# Antibody Fv design review: the Desmospora DUF2019 domain

The target was a DUF2019 domain-containing protein from Desmospora.

Target sequence: MVFRRSVEMYIDACQQQGQAWEKGDYQSANECNKLKVMHLHKLKRSEKGIKALVSLMDHDDPYVKLSAAVHSLPYEETRALKNLQYLQGITGILGFHAETALKEWKKGNLKV

Starting Fv: VH: EVQLQQSGPELVKPGASVKISCKASGYDFTYSLINWMKQSPEKSLEWIGEIDVRDDETTDNQKFKAKATLTVDKSSSTAYMQLKSLTSEDSAVYYCARADLFYWGQGTSVTVSS VL: DIVLTQSPASLAVSLGQRATISCRASESVYDGDDDYLQWYQQKPGQPPKVLIYAANNLLSGVPARFSGSGSGTDFSLNIHPVEEDDIAMYFCQQALSEPFTFGGGTKLEIK

Predicted complex (target, then binder):
């Protein structure tokens, strides 16, 4: 099933991106983002894929939670904002990205 | 670091069975899809099938459905492939892989000799 | 099953020159957005290693002298300039349709 493989690939890309950010390896982080977005688009093709994406806001890994919250904003805004507000309270690169996503969403600038 | 560590080489007689292990570490095994591949001595690669750790559901290449049984043990983060009724045609290196075949185990050589 | 036909089966190239490996699929591997065609490098005694995914996306950490092109049914892997470290087997693989299938492989050697 294509969407299940895309769930695994999305999670992996989120985790690898987080590890790259923590190391300051922004080239690797950008490449991880390409893979993440490829699989995000595949998840968005069906209601099952969208439900799977939304459910990833409950994932244990904070970088998966971060991406899932950002990408769930169009579908589950209240829940996604709550997750982003929680994550922005964490120090470091994780909190920075969560804060940036919240600011850009409020301005209407975040493309999801 | 993501690692898939496979069990060691097997030398077996025709008609026997083997069970190859693939232990995962360095990531959350819960969402994993573990794939299995056969590489013949002539280097050709064949996909055997895939198991979803979350619900034990498998997707099998029909060619291998009677030959291979895929299982997982969530508590040990280990996937298994059992090959049965071995013949010389089953002599190969077997690989596990995850994340749409981005991460591969080191391979397990199976030699079936009479 | 989608059959992937690689050519040539063996290729000898001088250091610094261009190597081109072809992969042709019996059916399109395009899903409306992406081509599900990967390229792998395999050195003796090692598992295959992903170089390129979705036809032309270079995996992080893979040297820029590797590139992929093509769409639908016809794909190429290019290596330029070829270096000694590139001596290996190369495989294409499709992930659009189960069973996943691989090309027969191409052995790259240095003249």
């Amino acid at each position: 099933m294509v969407f299940r493989r895309s769930v695994e690939m999305y999670i992996d890309a989120c985790q690898q991106q987080g590890q790259a950010w923590e190391k300051g390896d922004y080239q690797s982080a950008n490449e991880c983002n390409k893979l993440k977005v490829m699989h995000l688009h595949k998840l968005k093709r069906s209601e099952k894929g969208i439900k799977a994406l939304v459910s990833l806001m409950d994932h244990d890994d904070p970088y998966v939670k971060l991406s899932a919250a950002v990408h769930s904003l169009p579908y589950e805004e209240t829940r996604a904002l709550k997750n982003l507000q929680y994550l922005q309270g964490i120090t470091g690169i994780l909190g920075f990205h969560a804060e940036t996503a919240l600011k850009e969403w409020k301005k209407g600038n975040l493309k999801v | 670091e993501v690692q898939l560590q496979q069990s060691g080489p097997e030398l077996v007689k025709p008609g026997a069975s083997v069970k190859i292990s693939c232990k995962a570490s360095g990531y959350d095994f819960t969402y994993s899809l573990i794939n299995w591949m056969k590489q013949s001595p002539e280097k050709s690669l064949e996909w055997i099938g895939e198991i979803d750790v979350r619900d034990d559901e498998t997707t099998d290449n029909q060619k291998f459905k009677a030959k291979a049984t895929l299982t997982v043990d969530k508590s040990s983060s280990t996937a298994y492939m059992q090959l049965k009724s071995l013949t010389s045609e089953d002599s190969a290196v077997y690989y596990c892989a995850r994340a749409d075949l981005f991460y591969w185990g080191q391979g397990t050589s199976v030699t079936v000799s009479s | 099953d989608i059959v992937l036909t690689q050519s040539p089966a063996s290729l000898a190239v001088s250091l610094g020159q261009r190597a081109t490996i072809s992969c042709r699929a019996s059916e399109s591997v395009y899903d409306g957005d992406d081509d599900y065609l990967q390229w792998y490098q395999q050195k003796p005694g090692q598992p295959p290693k992903v170089l390129i995914y979705a036809a032309n996306n270079l995996l992080s950490g893979v040297p820029a002298r590797f590139s992929g092109s093509g769409s639908g049914t016809d794909f190429s892997l290019n290596i330029h300039p070829v270096e000694e470290d590139d001596i290996a087997m190369y495989f294409c693989q499709q992930a659009l349709s189960e069973p996943f299938t691989f090309g027969g492989g191409t052995k790259l050697e240095i003249k």

The site was a mostly helical surface with strongly charged patches. Target residues R4 and R5 formed one basic patch and K42 and R45 another, while E8 and D12 supplied negative charge. M9, I11, L35, M38 and L56 offered nonpolar surface, and H59 lay in a loop. VH mainly covered the N-terminal helix and H59, and VL mainly covered the stretch from S28 to R45.

Antibody residues are labelled VH or VL and numbered sequentially along each chain, not by an antibody numbering scheme. All structures and binding outcomes here came from computer prediction rather than measurement. Each mutant was made from and compared with the parent sequence, meaning the best design at that point.

## 1. VH D28→S

VH D28, in CDR-H1, lay against target H59 and hydrogen-bonded to it, while also sitting near the like charge of target D60. With serine there, the mutant was predicted to bind far worse and was dropped.

It gave no reliable bound structure, so its contacts could not be read. Serine is shorter and uncharged and may have been a poorer partner for the histidine. Any relief of repulsion from D60 apparently did not compensate.

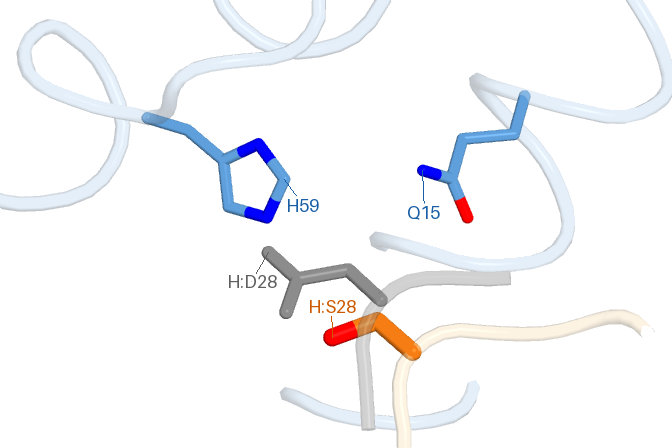
VH D28→S near target Q15 and H59, with the old side chain in gray, the new one in orange and target residues in blue. Each close-up shows one of several predicted models, with close polar atoms joined by dashes; the description keeps to bonds found in a majority of the models.

## 2. VL Y36→W

In CDR-L1, VL Y36 rested against target K42 and formed a hydrogen bond with it. The tryptophan mutant scored about level with the parent sequence, which was retained.

The larger ring kept touching K42 and reached target H39, but the hydrogen bond disappeared. Elsewhere, VH A99 lost its close contact with target D12, as did VL S60 with target S28 and VL E98 with target R5. The gain and the losses may have cancelled, suggesting that either aromatic ring could serve beside K42.

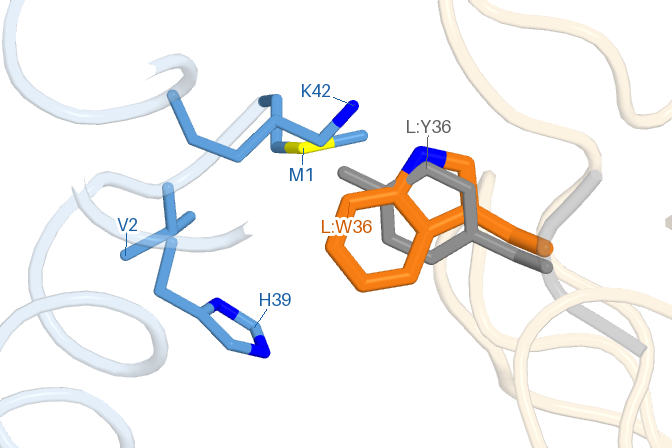
VL Y36→W with target M1, V2, H39 and K42.

## 3. VH S32→P

The serine at VH 32, in CDR-H1, made a hydrogen bond to target E8. Proline in its place scored far below the parent sequence and was not carried forward.

The complex could not be modelled with confidence. Proline has neither a hydroxyl nor a backbone NH to donate, and it restricts the backbone. It may therefore also have disturbed the neighboring VH L33, whose backbone bonded to the same glutamate.

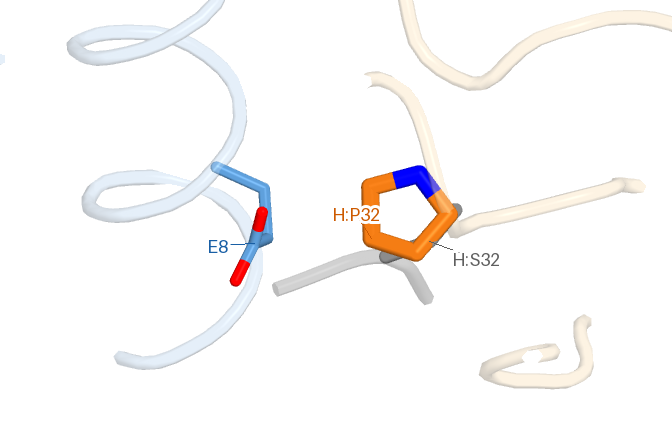
VH S32→P beside target E8.

## 4. VH L33→N

VH L33, also in CDR-H1, nestled against target R4, R5 and E8, with a backbone hydrogen bond to E8. Predicted binding was much worse with asparagine, and leucine stayed.

No dependable placement on the target emerged. Although the surrounding target residues were charged, arginine and glutamate have hydrocarbon stems that a nonpolar side chain can lie against. Asparagine probably failed to reproduce leucine's fit to those stems.

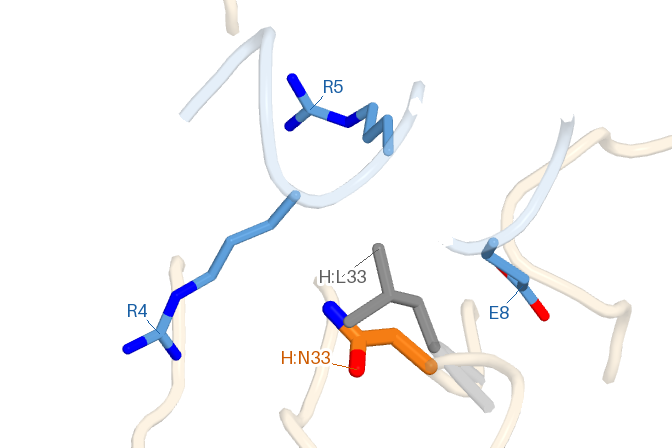
VH L33→N laid onto the parent's pose, with target R4, R5 and E8.

## 5. VH Y27→F

VH Y27 of CDR-H1 only grazed target Q15, and the substitution removed just its hydroxyl. The mutant was predicted to bind far worse, so the parent sequence stood.

Its bound position was uncertain, and the tyrosine's marginal contact did not explain so large a drop. The hydroxyl might have helped support the loop, but that remained speculation.

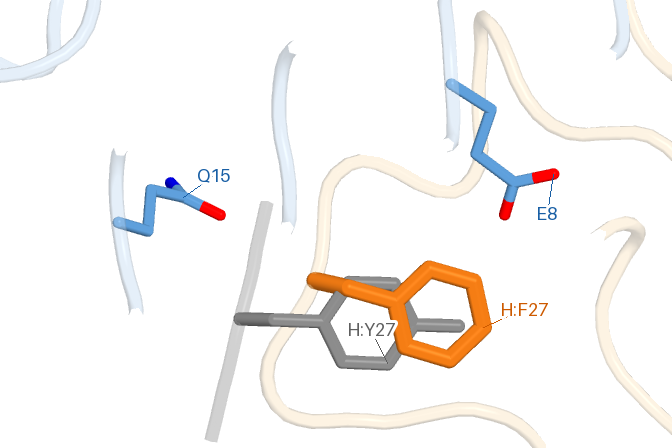
VH Y27→F with target E8 and Q15.

## 6. VH L33→I

This substitution exchanged the leucine lying against target R4, R5 and E8 for its isomer. The mutant fell far below the parent sequence in the predictions and was set aside.

There was no trustworthy complex to inspect. Isoleucine keeps leucine's size and nonpolar character but branches closer to the backbone. Taken with the asparagine result, this suggested that the position depended on leucine's particular shape, perhaps also to keep the backbone aligned with E8.

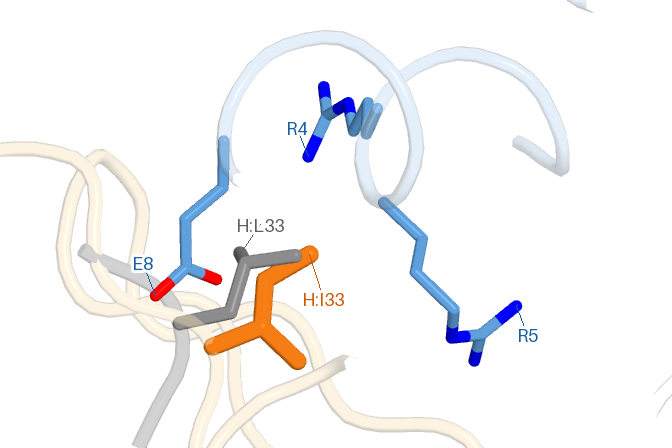
VH L33→I with target R4, R5 and E8.

## 7. VL D31→L

VL D31, in CDR-L1, formed salt bridges with target K42 and R45. The leucine mutant was predicted to bind much worse than the parent sequence and was discarded.

The prediction did not settle on a convincing binding mode. Leucine branches like aspartate but carries no charge, so the likely cost was the loss of a carboxylate that served both basic residues at once.

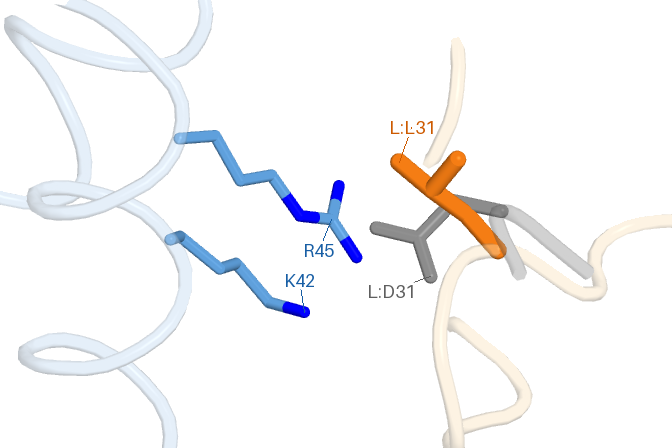
VL D31→L laid onto the parent's pose, with target K42 and R45.

## 8. VL D34→G

Further along CDR-L1, VL D34 touched target M38 and made a salt bridge with target K42. Replacing it with glycine put the mutant far below the parent sequence, and the aspartate was kept.

The resulting complex was too uncertain to interpret. Glycine could supply neither a well-placed carboxylate nor side-chain contact with the methionine, and it may also have loosened the loop.

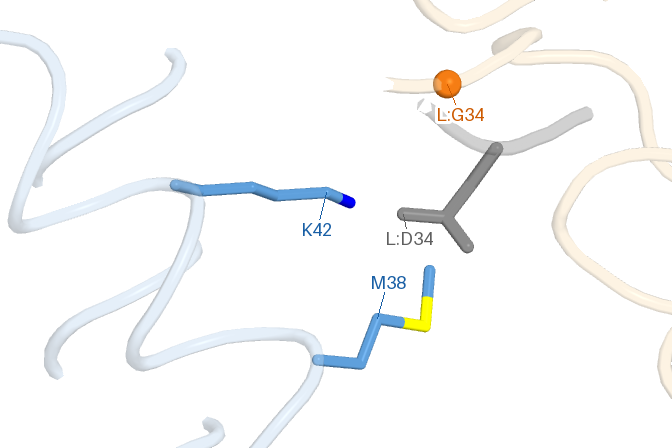
VL D34→G with target M38 and K42.

## 9. VL D31→F

Here an aromatic ring replaced the aspartate that paired with target K42 and R45. Predicted binding was far worse, leaving the parent sequence unchanged.

No reliable docked arrangement was found. Aromatic rings can interact favorably with lysine and arginine, but phenylalanine was apparently no substitute for the salt bridges. The shared result with leucine pointed to a need for negative charge, although both replacements also added bulk.

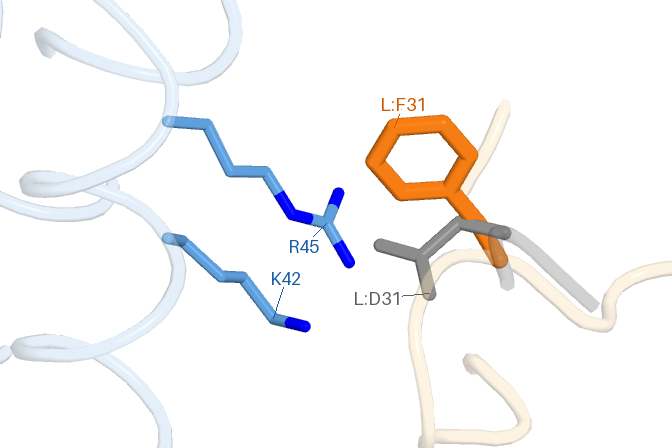
VL D31→F laid onto the parent's pose, with target K42 and R45.

## 10. VL D34→E

This substitution lengthened the acid that touched target M38 and paired with target K42, preserving its charge. The mutant scored far below the parent sequence and went no further.

Its position on the target could not be established. Since neither glycine nor glutamate was tolerated, charge alone seemed insufficient. Aspartate's short reach may have placed the carboxylate where K42 needed it, or helped to shape the loop.

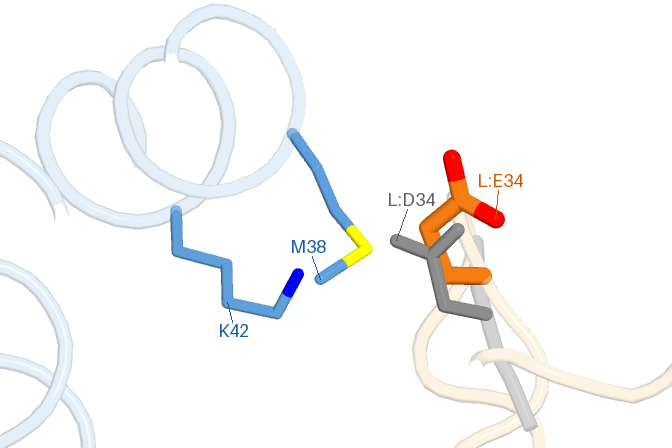
VL D34→E with target M38 and K42.

## 11. VL Y53→V

VL Y53, a framework residue just before CDR-L2, lay across target L35 and M38. With valine, the Fv was predicted to bind far worse, and tyrosine was retained.

The mutant yielded no credible bound model. Valine is nonpolar but much shorter, and probably could not cover the patch as the broad ring had.

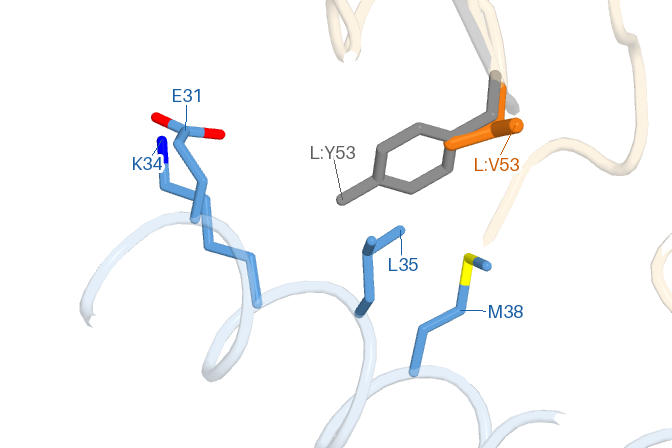
VL Y53→V with target E31, K34, L35 and M38.

## 12. VL E98→D

In CDR-L3, VL E98 lay against target R5 and formed a salt bridge with it. The aspartate mutant was predicted to bind better and became the parent sequence.

VL D98 kept the salt bridge but no longer packed against the arginine, and VH A99 lost its contact with target D12. These changes did not by themselves explain the gain. Possibly the shorter, less flexible acid made the same charge pair at a smaller cost in mobility.

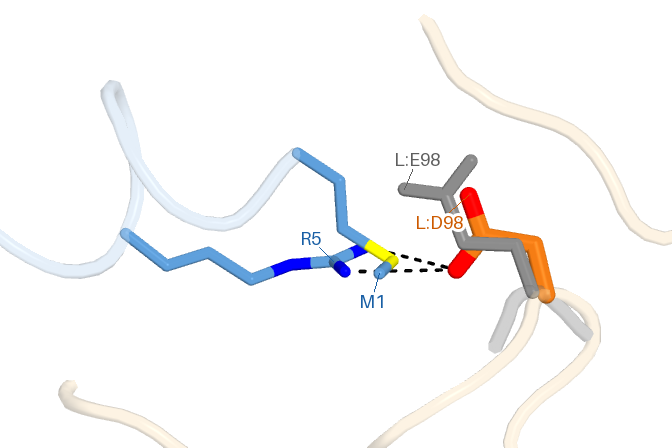
VL E98→D with target M1 and R5.

## 13. VH D100→F

VH D100, in CDR-H3, touched target M9 and had no salt bridge to the target. Phenylalanine scored above the parent sequence, and this substitution was carried forward alongside VL E98→D.

The ring kept the M9 contact and extended to target R5 and H39, while VL Y36 lost its hydrogen bond to target K42. The gain plausibly came from replacing a charge beside a methionine with a broad nonpolar surface, which could also lie against the arginine and histidine.

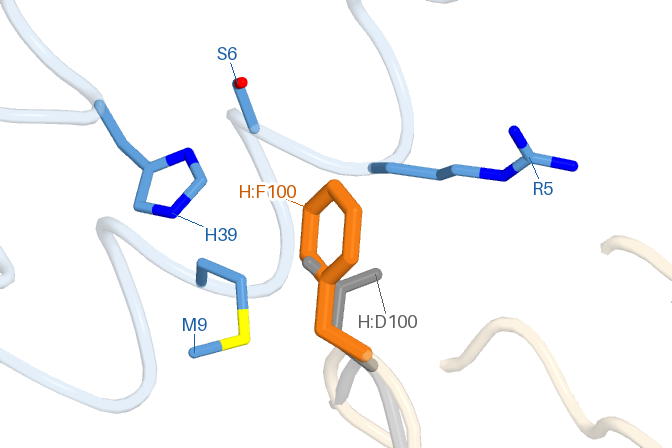
VH D100→F with target R5, S6, M9 and H39.

## 14. VL S60→P

VL S60, in CDR-L2, touched and hydrogen-bonded to target S28. Predicted binding was essentially unchanged with proline, and the parent sequence kept its serine.

The proline only brushed target S28, E31 and C32. Losing the hydrogen bond at no clear cost suggested that this end of the interface contributed little.

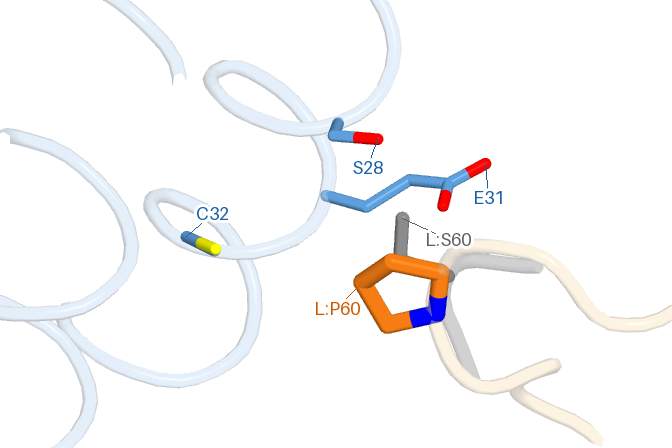
VL S60→P with target S28, E31 and C32.

## 15. VL D98→Y

The aspartate now at VL 98 held a salt bridge to target R5. The tyrosine mutant was predicted to bind worse, so aspartate remained.

Tyrosine made a hydrogen bond to R5 in place of the salt bridge. VL Y36 regained its hydrogen bond to target K42, but VH F100 lost contact with target H39. A neutral partner probably suited the arginine less well than a short acid, and the added bulk may have shifted nearby packing.

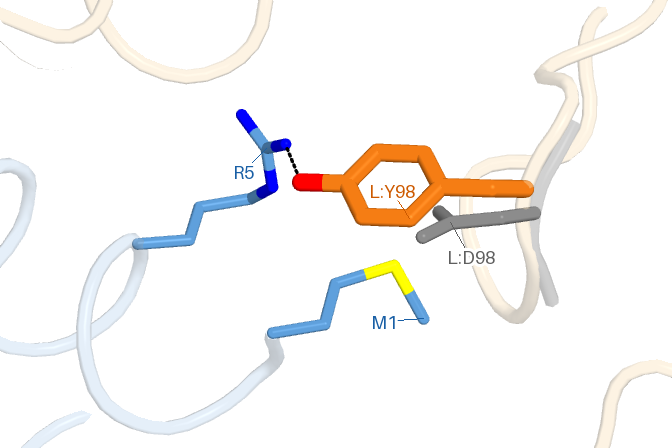
VL D98→Y with target M1 and R5.

## The resulting design and what the target favored

The overall best design combined VL E98→D and VH D100→F. It was predicted to bind far better than the starting Fv, with a confidently modelled interface.

Final Fv: VH: EVQLQQSGPELVKPGASVKISCKASGYDFTYSLINWMKQSPEKSLEWIGEIDVRDDETTDNQKFKAKATLTVDKSSSTAYMQLKSLTSEDSAVYYCARAFLFYWGQGTSVTVSS VL: DIVLTQSPASLAVSLGQRATISCRASESVYDGDDDYLQWYQQKPGQPPKVLIYAANNLLSGVPARFSGSGSGTDFSLNIHPVEEDDIAMYFCQQALSDPFTFGGGTKLEIK

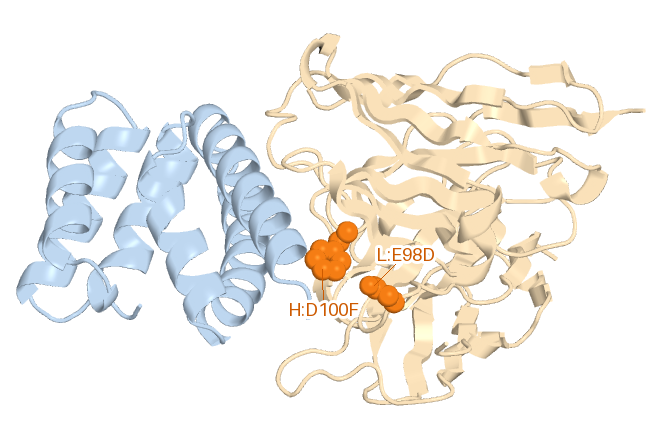
The whole final complex, with the target in pale blue, the Fv in pale orange and side chains that differ from the start as orange spheres.

The predictions favored well-placed acids opposite the target's basic patches. VL D31 and D34 served target K42 and R45, and at VL 98, facing target R5, aspartate outranked both glutamate and tyrosine. Other salt bridges were modelled but never tested by substitution: VH E50 to target R5; VH D52, D55 and E57 to target R4; VL D33 to target R45; and VH R98 to target D12.

Elsewhere, the predictions favored side chains shaped to cover the helical surface: phenylalanine at VH 100 over target R5, M9 and H39, tyrosine at VL 53 over target L35 and M38, and leucine at VH 33 against target R4, R5 and E8. They also favored keeping VH D28 beside target H59, along with its CDR-H1 neighbors Y27 and S32. VL 36 accepted tryptophan and VL 60 accepted proline, neither with a clear benefit.

The changes to avoid, according to the predictions, were removing the charge at VL 31, 34 or 98, shrinking VL Y53 and putting proline at VH 32. Chemical similarity was no safeguard, since VH Y27→F, VH L33→I and VL D34→E were all predicted to bind far worse.